# Side-chain replacements in a minibinder against dihydropteroate synthase

A surface that mixes exposed strand backbone, hydrocarbon side chains and charged groups poses an awkward chemical problem: a partner must cover the nonpolar parts without leaving polar atoms buried and unpaired. Here that surface belongs to dihydropteroate synthase, a folate biosynthesis enzyme, from Prevotella sp. HJM029, and the partner is a 77-residue minibinder. All structures and outcomes below are computed, and none has been confirmed by experiment.

Target sequence: MQQAPHYDDVLREVILYLAEKIDRLHQMGAKDIITDPGFGFGKTLEHNYELMNHLEDFHQLDCPLLVGISRKSMIYKLLGGTPQTALNGTTVLHTISLMKGAHMLRVHDVKEAVEAKRMYLKMTQPSD

Starting binder: RIIVIEIDESLGEEEQQVQLLRGIAEYYARLFSSSDDEEVEARKNDDGDTEVIVRRGNVKIKAVYLKGNIVVSRLPN

In silico complex, binder last:
Amino acid sequence: MQQAPHYDDVLREVILYLAEKIDRLHQMGAKDIITDPGFGFGKTLEHNYELMNHLEDFHQLDCPLLVGISRKSMIYKLLGGTPQTALNGTTVLHTISLMKGAHMLRVHDVKEAVEAKRMYLKMTQPSD
Amino acid sequence: RIIVIEIDESLGEEEQQVQLLRGIAEYYARLFSSSDDEEVEARKNDDGDTEVIVRRGNVKIKAVYLKGNIVVSRLPN
Repeated sequence: MQQAPHYDDVLREVILYLAEKIDRLHQMGAKDIITDPGFGFGKTLEHNYELMNHLEDFHQLDCPLLVGISRKSMIYKLLGGTPQTALNGTTVLHTISLMKGAHMLRVHDVKEAVEAKRMYLKMTQPSD
Repeated sequence: RIIVIEIDESLGEEEQQVQLLRGIAEYYARLFSSSDDEEVEARKNDDGDTEVIVRRGNVKIKAVYLKGNIVVSRLPN
């Protein structure tokens, strides 16, 4: 009866955790819940990139998706550097997040994030 | 819709959380009110959770951070 064995245990675990929390919040009367996969904390480099690779799977929770990857170690540990040198990688992951349907970005570098958003919206919206 | 919320890296973690909640609450308040008047209050509730309330005209929005999720509510006037 099961589908194929787990493609990624961390992805399934995070989605199930969020679904359980969302259910509890709904039972308490909450109606507008924004979900955050929790990039970085408690996760390995491989875990974080697995979550990013399947970011669109979080839409099955039917809640707005907040992505906070700005300047995090998943960027500078991969590329070498520090949070202060992570701007280019941050913009790459912001753009990927937008393409996978993120609704909200929590950022330190607002100019570059807004530029990514503007370019993404230009690409995906019809011209008038 | 796509929302970009700026966090000031020089602030402590709790203050960055307030900035996040404020950006979210302001977004929702502006969806429901065209008023020029906007007031923002940040506080800890009785359970110790950080919450932000944005009032804009007759619209009052509360955003609360609950262990990785953000709950948004419209409050009565």

The binder's first strand pairs with target H103 to V107, its fifth strand pairs with target D32 to I34, and its first helix lies over both segments. Each candidate is made from, and compared with, the best design so far, initially the starting binder.

## L20Y

Binder L20, in the first helix, rests against target L66 and R106. For L20Y, the predicted outcome is a large loss of affinity. Tyrosine hydrogen-bonds to R106 but leaves target L66, and the pose shifts, pulling binder I24 off target I34 and M104. The ring is probably too bulky for this space.

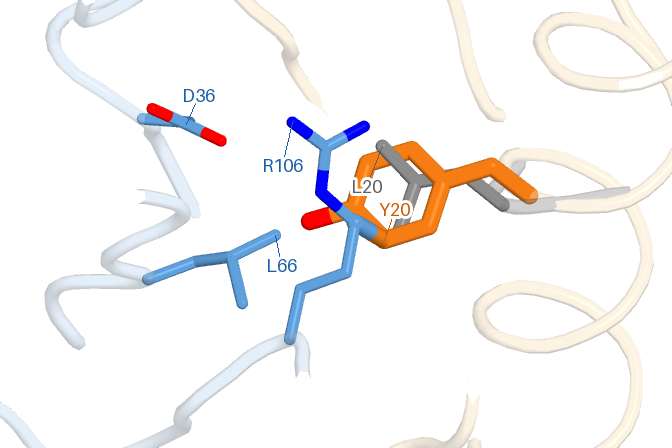
L20Y near target D36, L66 and R106, with the old binder laid onto the new pose, the old side chain gray, the new one orange and target residues blue. Each close-up shows one of several predicted models, with close polar atoms joined by dashes; a bond that most other predictions lack is treated as absent in the text.

## I2F

Binder I2, just before the first strand, sits among target L98, K117, Y120 and L121. In this model, I2F appears to leave the binder worse at binding the target. Phenylalanine keeps those neighbors and also reaches target A102 and H103. The contacts show no obvious defect, though the rigid ring may fit less comfortably than isoleucine.

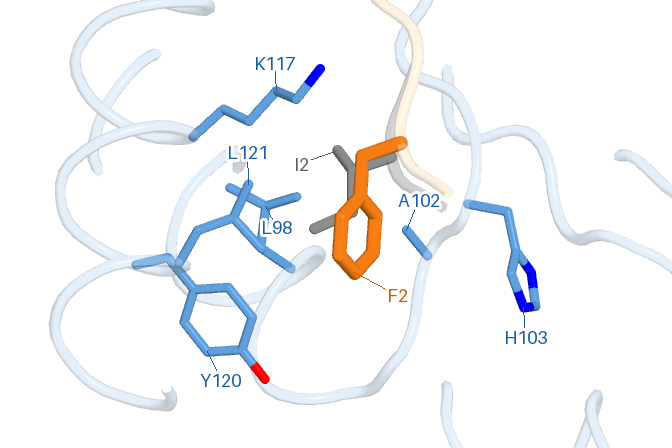
I2F among target L98, A102, H103, K117, Y120 and L121.

## E9D

Binder E9, in a loop, forms a salt bridge with target R71 and lies against target H108. The expected effect of E9D is that binding gets neither stronger nor weaker. Aspartate preserves both interactions, so the shorter acid seems an equivalent substitute. E9 stays.

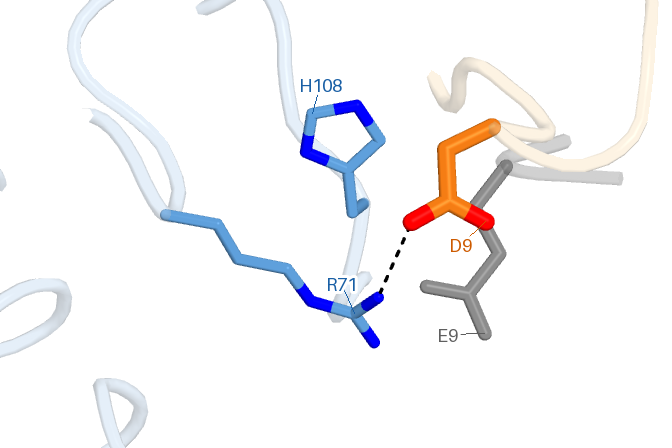
E9D beside target R71 and H108.

## L20I

This replacement moves the branch point of binder L20, the neighbor of target L66 and R106. The prediction for L20I is essentially no change in affinity. Isoleucine touches only R106, which suggests that an aliphatic side chain of this size can do without target L66. Leucine is retained.

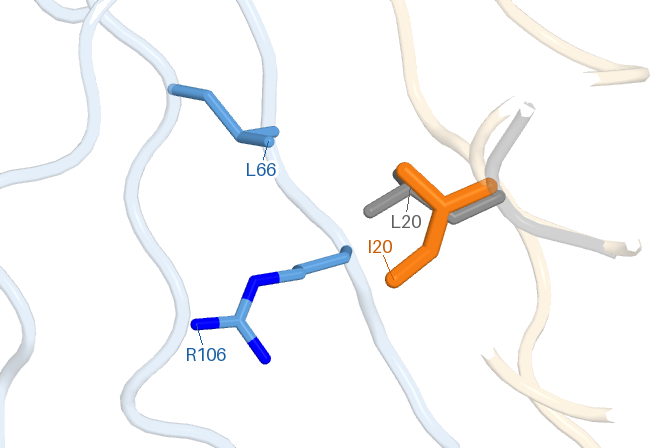
L20I beside target L66 and R106.

## R1G

The binder's terminal R1 only grazes target H103 and Q125. As modelled, R1G leaves the binder no better or worse at binding. Glycine still brushes H103, and the arginine side chain apparently contributes little. The replacement is not adopted.

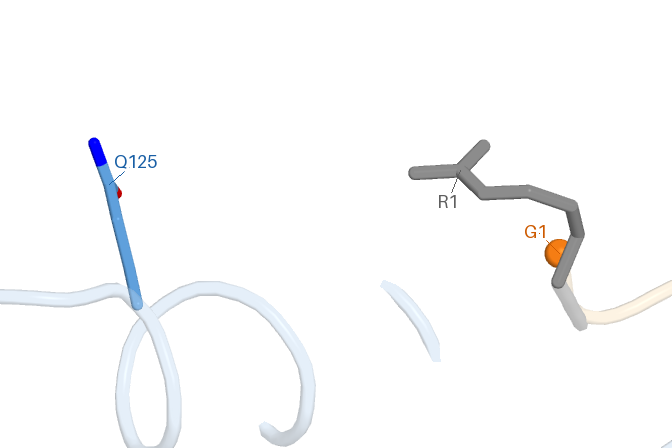
R1G near target Q125.

## V4I + K67D

Binder V4, in the first strand, contacts target V107 and V114, while binder K67, in a loop, scarcely meets target Y17. With V4I + K67D, binding is expected to get stronger, and this candidate becomes the best design so far.

Isoleucine extends to target A113 and K117, plausibly filling the space between strand and helix more fully. Aspartate settles against target K21, where a negative charge should be more welcome than a positive one. Either replacement, or both, could be responsible.

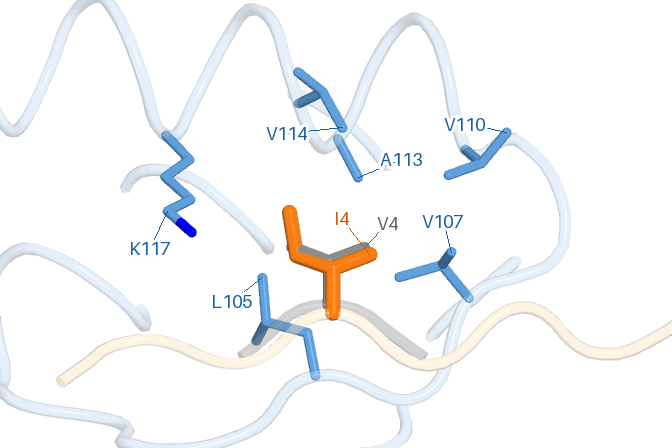
V4I among target L105, V107, V110, A113, V114 and K117.

## E9A

Binder E9 still pairs with target R71 and touches target H108. For E9A, the predicted outcome is a gain of affinity, and the replacement is carried forward.

Alanine gives up the salt bridge but stays against H108, which now forms a hydrogen bond with binder Q16. An exposed ion pair often yields little once the cost of shedding water is paid, and a smaller residue may let Q16 approach the histidine.

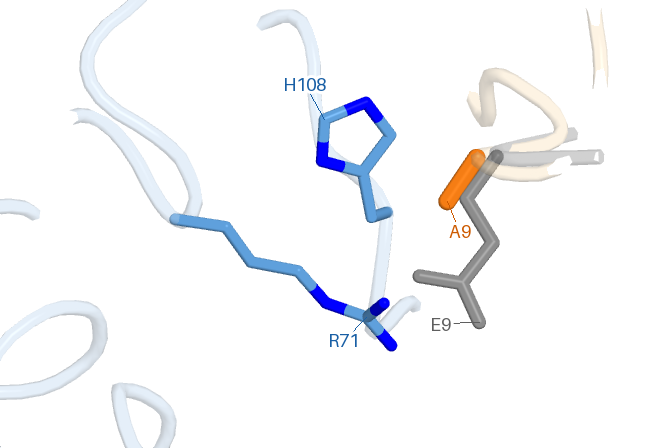
E9A beside target R71 and H108.

## I5M

Binder I5 forms backbone hydrogen bonds with target L105 and V107. In this model, I5M appears to weaken the binder's hold on the target. Those bonds survive, although binder I24 loses touch with target M104. The contacts explain little, but β-branched isoleucine may brace the strand better than flexible methionine.

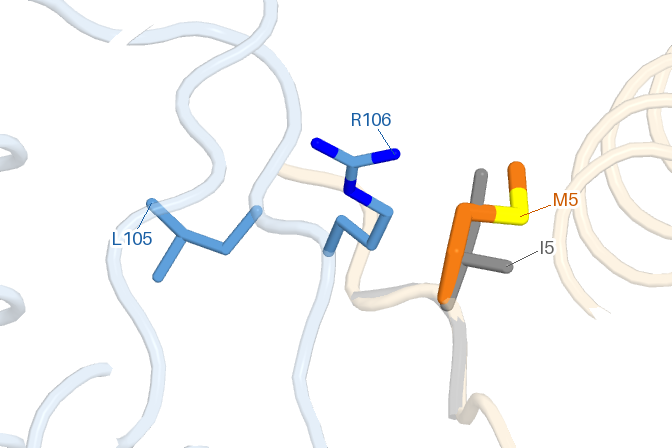
I5M beside target L105 and R106.

## E6I

Binder E6, in the first strand, lies against target V110. The expected effect of E6I is that binding gets much weaker. Isoleucine leaves V110 for target V107, A113 and K117, and binder Q16 loses its bond to target H108. Because binder I4 occupies that same patch in the best design so far, the added branched group may disturb an arrangement that already fits.

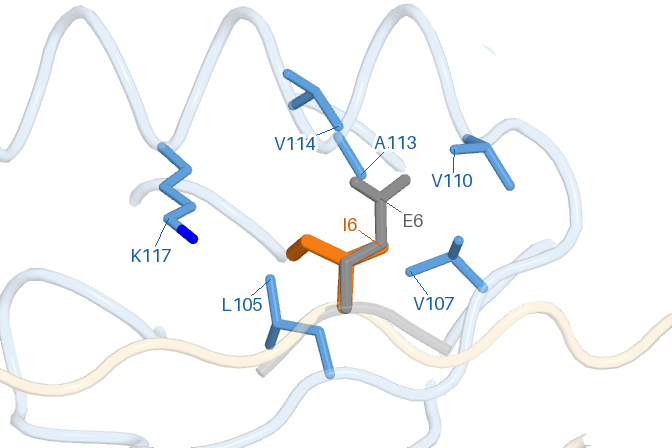
E6I near target V107, V110, A113, V114 and K117, with the old binder laid onto the new pose.

## A9T

Binder A9 sets its methyl group against target H108. The prediction for A9T is a loss of affinity. Threonine still touches H108, but the bond from binder Q16 to that histidine disappears. Like glutamate and aspartate before it, threonine is larger and more polar than alanine, and may hinder this pairing.

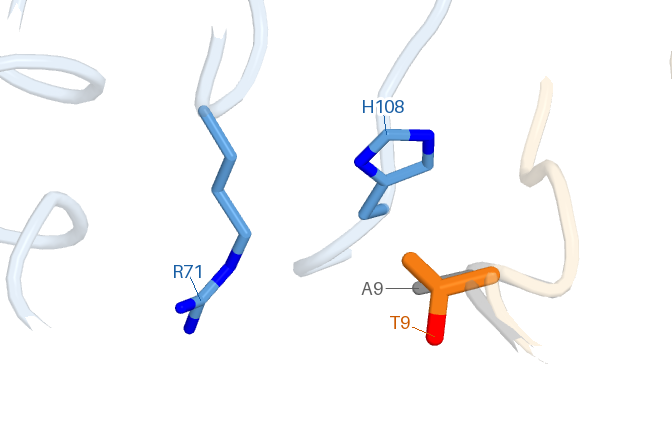
A9T beside target R71 and H108.

## I3F + E6R

Binder I3 pairs through its backbone with target H103 and L105 and rests on target M104, while binder E6 touches target V110. As modelled, I3F + E6R leaves the binder worse at binding.

The strand pairing and the V110 contact persist, but neither F3 nor binder I24 touches M104, and binder Q16 releases target H108. Uncovering the methionine could be costly, as could the charge reversal, and their effects cannot be separated.

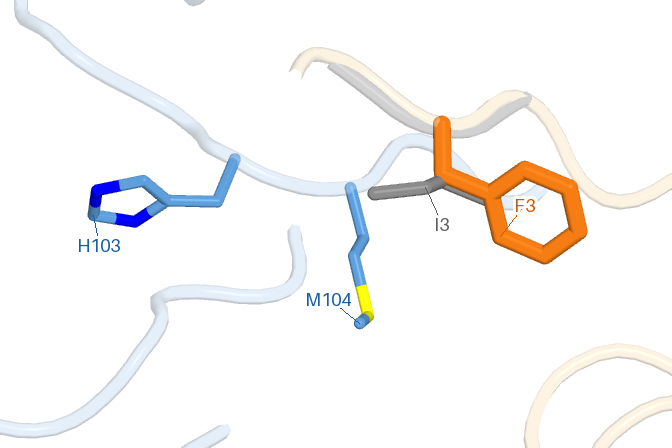
I3F beside target H103 and M104.

## I2T + D67E

Binder I2 nestles among target L98, K117, Y120 and L121, and binder D67 leans on target K21. With I2T + D67E, binding is expected to stay about the same, and neither replacement is kept.

Threonine leaves Y120 and L121, moves toward target H103, M104 and L105, and hydrogen-bonds to the backbone of target A102. Glutamate forms salt bridges with target K21 and R24, while binder G68 loses its backbone bond to target D36. Gains and losses may cancel.

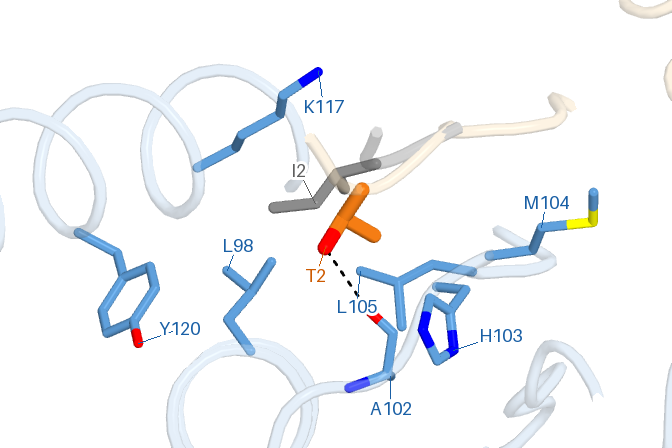
I2T among target L98, A102, H103, M104, L105, K117 and Y120.

## R1D + Y28L

Binder R1 grazes target H103, and binder Y28, in the first helix, makes only fleeting contact with target I34 and M104. For R1D + Y28L, the predicted outcome is a loss of affinity.

Aspartate brushes target H103 and K117, and leucine makes no consistent contact. The bonds from binder Q16 to target H108 and from binder G68 to target D36 both vanish. The effect may be indirect, perhaps through the seating of the helix, and cannot be assigned to either replacement.

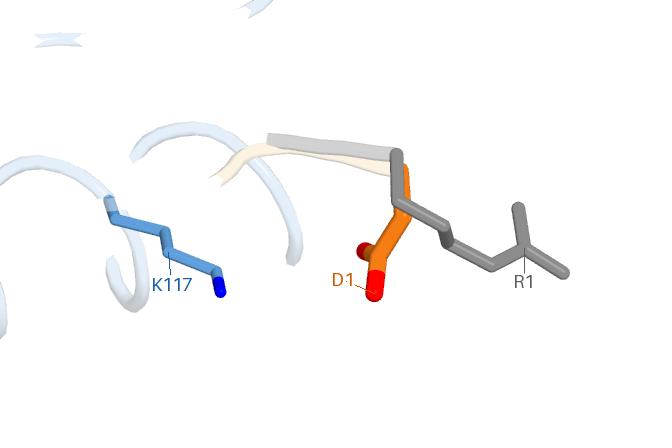
R1D near target K117.

## R1Q

Binder R1, with its glancing contact to target H103, is replaced on its own. In this model, R1Q appears to leave the binder no better or worse at binding. Glutamine touches H103 just as lightly, consistent with a position largely outside the interface. Arginine remains.

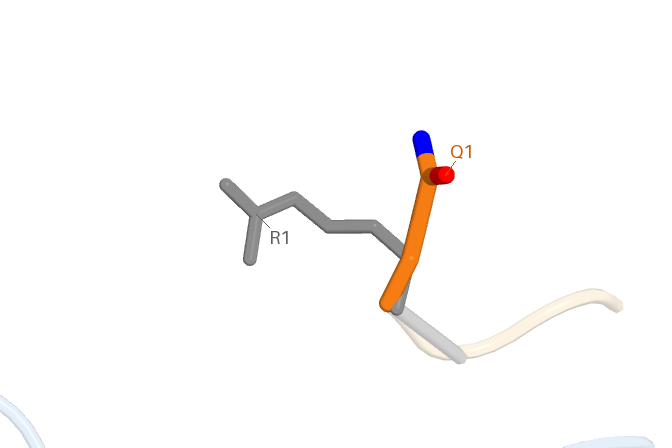
R1Q, with no target residue close enough to be drawn.

## N69P

Binder N69, in the loop before the fifth strand, contacts target I33. The expected effect of N69P is that binding gets stronger, and it joins the best design so far.

Proline lies against target L18, K21 and L25. Binder L66 gains a backbone hydrogen bond to K21 and touches L25, and binder Q16 now also bonds to target R106. Some contacts lapse, including binder Y65 with target D36, binder D67 with K21 and binder I24 with target M104. The ring probably stiffens the loop while presenting hydrocarbon to the target helix.

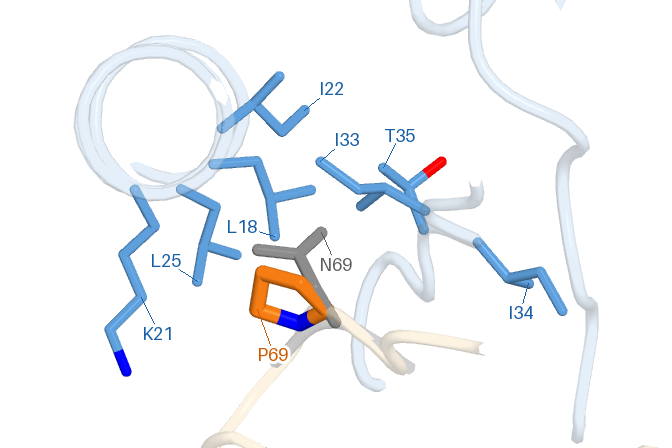
N69P near target L18, K21, I22, L25, I33, I34 and T35.

## L20Q

Binder L20 continues to rest against target L66 and R106. The prediction for L20Q is a loss of affinity. Glutamine hydrogen-bonds to R106 and leaves target L66, while binder Q16 loses its own bond to R106. As with tyrosine, a new bond to the arginine brings no net benefit, suggesting that a compact hydrocarbon suits this position better.

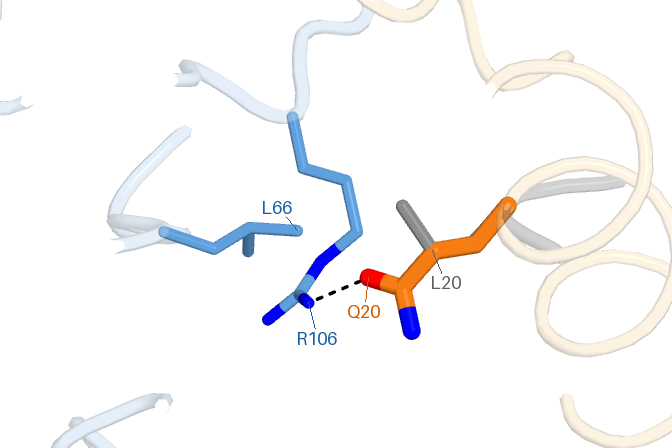
L20Q beside target L66 and R106.

## I4L + V71L

Binder I4 contacts target V107, A113, V114 and K117, and binder V71 contacts target L25 and A30. As modelled, I4L + V71L leaves binding about the same, so neither is adopted. L4 trades V107 for target L105, and L71 keeps only A30. These conservative exchanges seem to redistribute the packing without improving it.

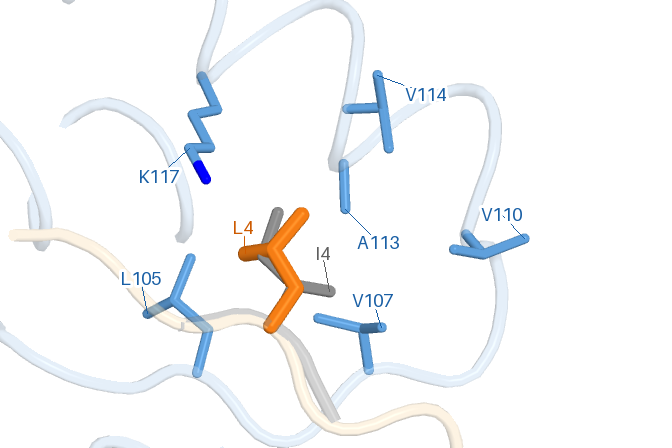
I4L among target L105, V107, V110, A113, V114 and K117.

## The resulting design

The best design overall carries V4I + K67D + E9A + N69P. It is predicted to bind far better than the starting binder, and its interface is modelled with confidence.

Final binder: RIIIIEIDASLGEEEQQVQLLRGIAEYYARLFSSSDDEEVEARKNDDGDTEVIVRRGNVKIKAVYLDGPIVVSRLPN

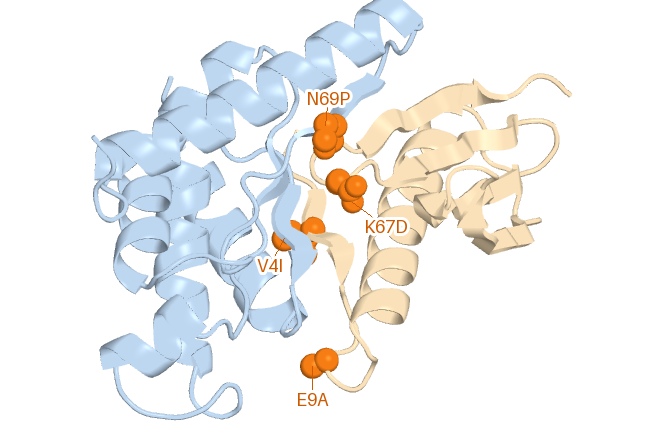
The whole final complex, with the target pale blue, the binder pale orange and side chains that differ from the start shown as orange spheres.

## What this target wants from a binder

The predictions favor an interface built on paired strands: binder I3, I5 and I7 along target H103, L105 and V107, and binder I70 and V72 along target I34 and D32. Aliphatic side chains suit the surrounding surface, with isoleucine at binder positions 2, 3 and 5, isoleucine or perhaps leucine at 4, and leucine or isoleucine at 20.

Near target H108, they favor alanine at binder position 9, with Q16 free to bond to target H108 and R106, and glutamate at 6 beside target V110. Against the target helix bearing L18, K21 and L25, they favor proline at binder position 69. An acid at 67 is compatible, though its benefit is never isolated, and position 1 tolerates glycine or glutamine.

The models argue against phenylalanine at binder position 2, methionine at 5, threonine at 9, glutamine at 20 and, most strongly, isoleucine at 6 or tyrosine at 20. On this surface, an extra contact, hydrogen bond or salt bridge does not by itself raise predicted affinity.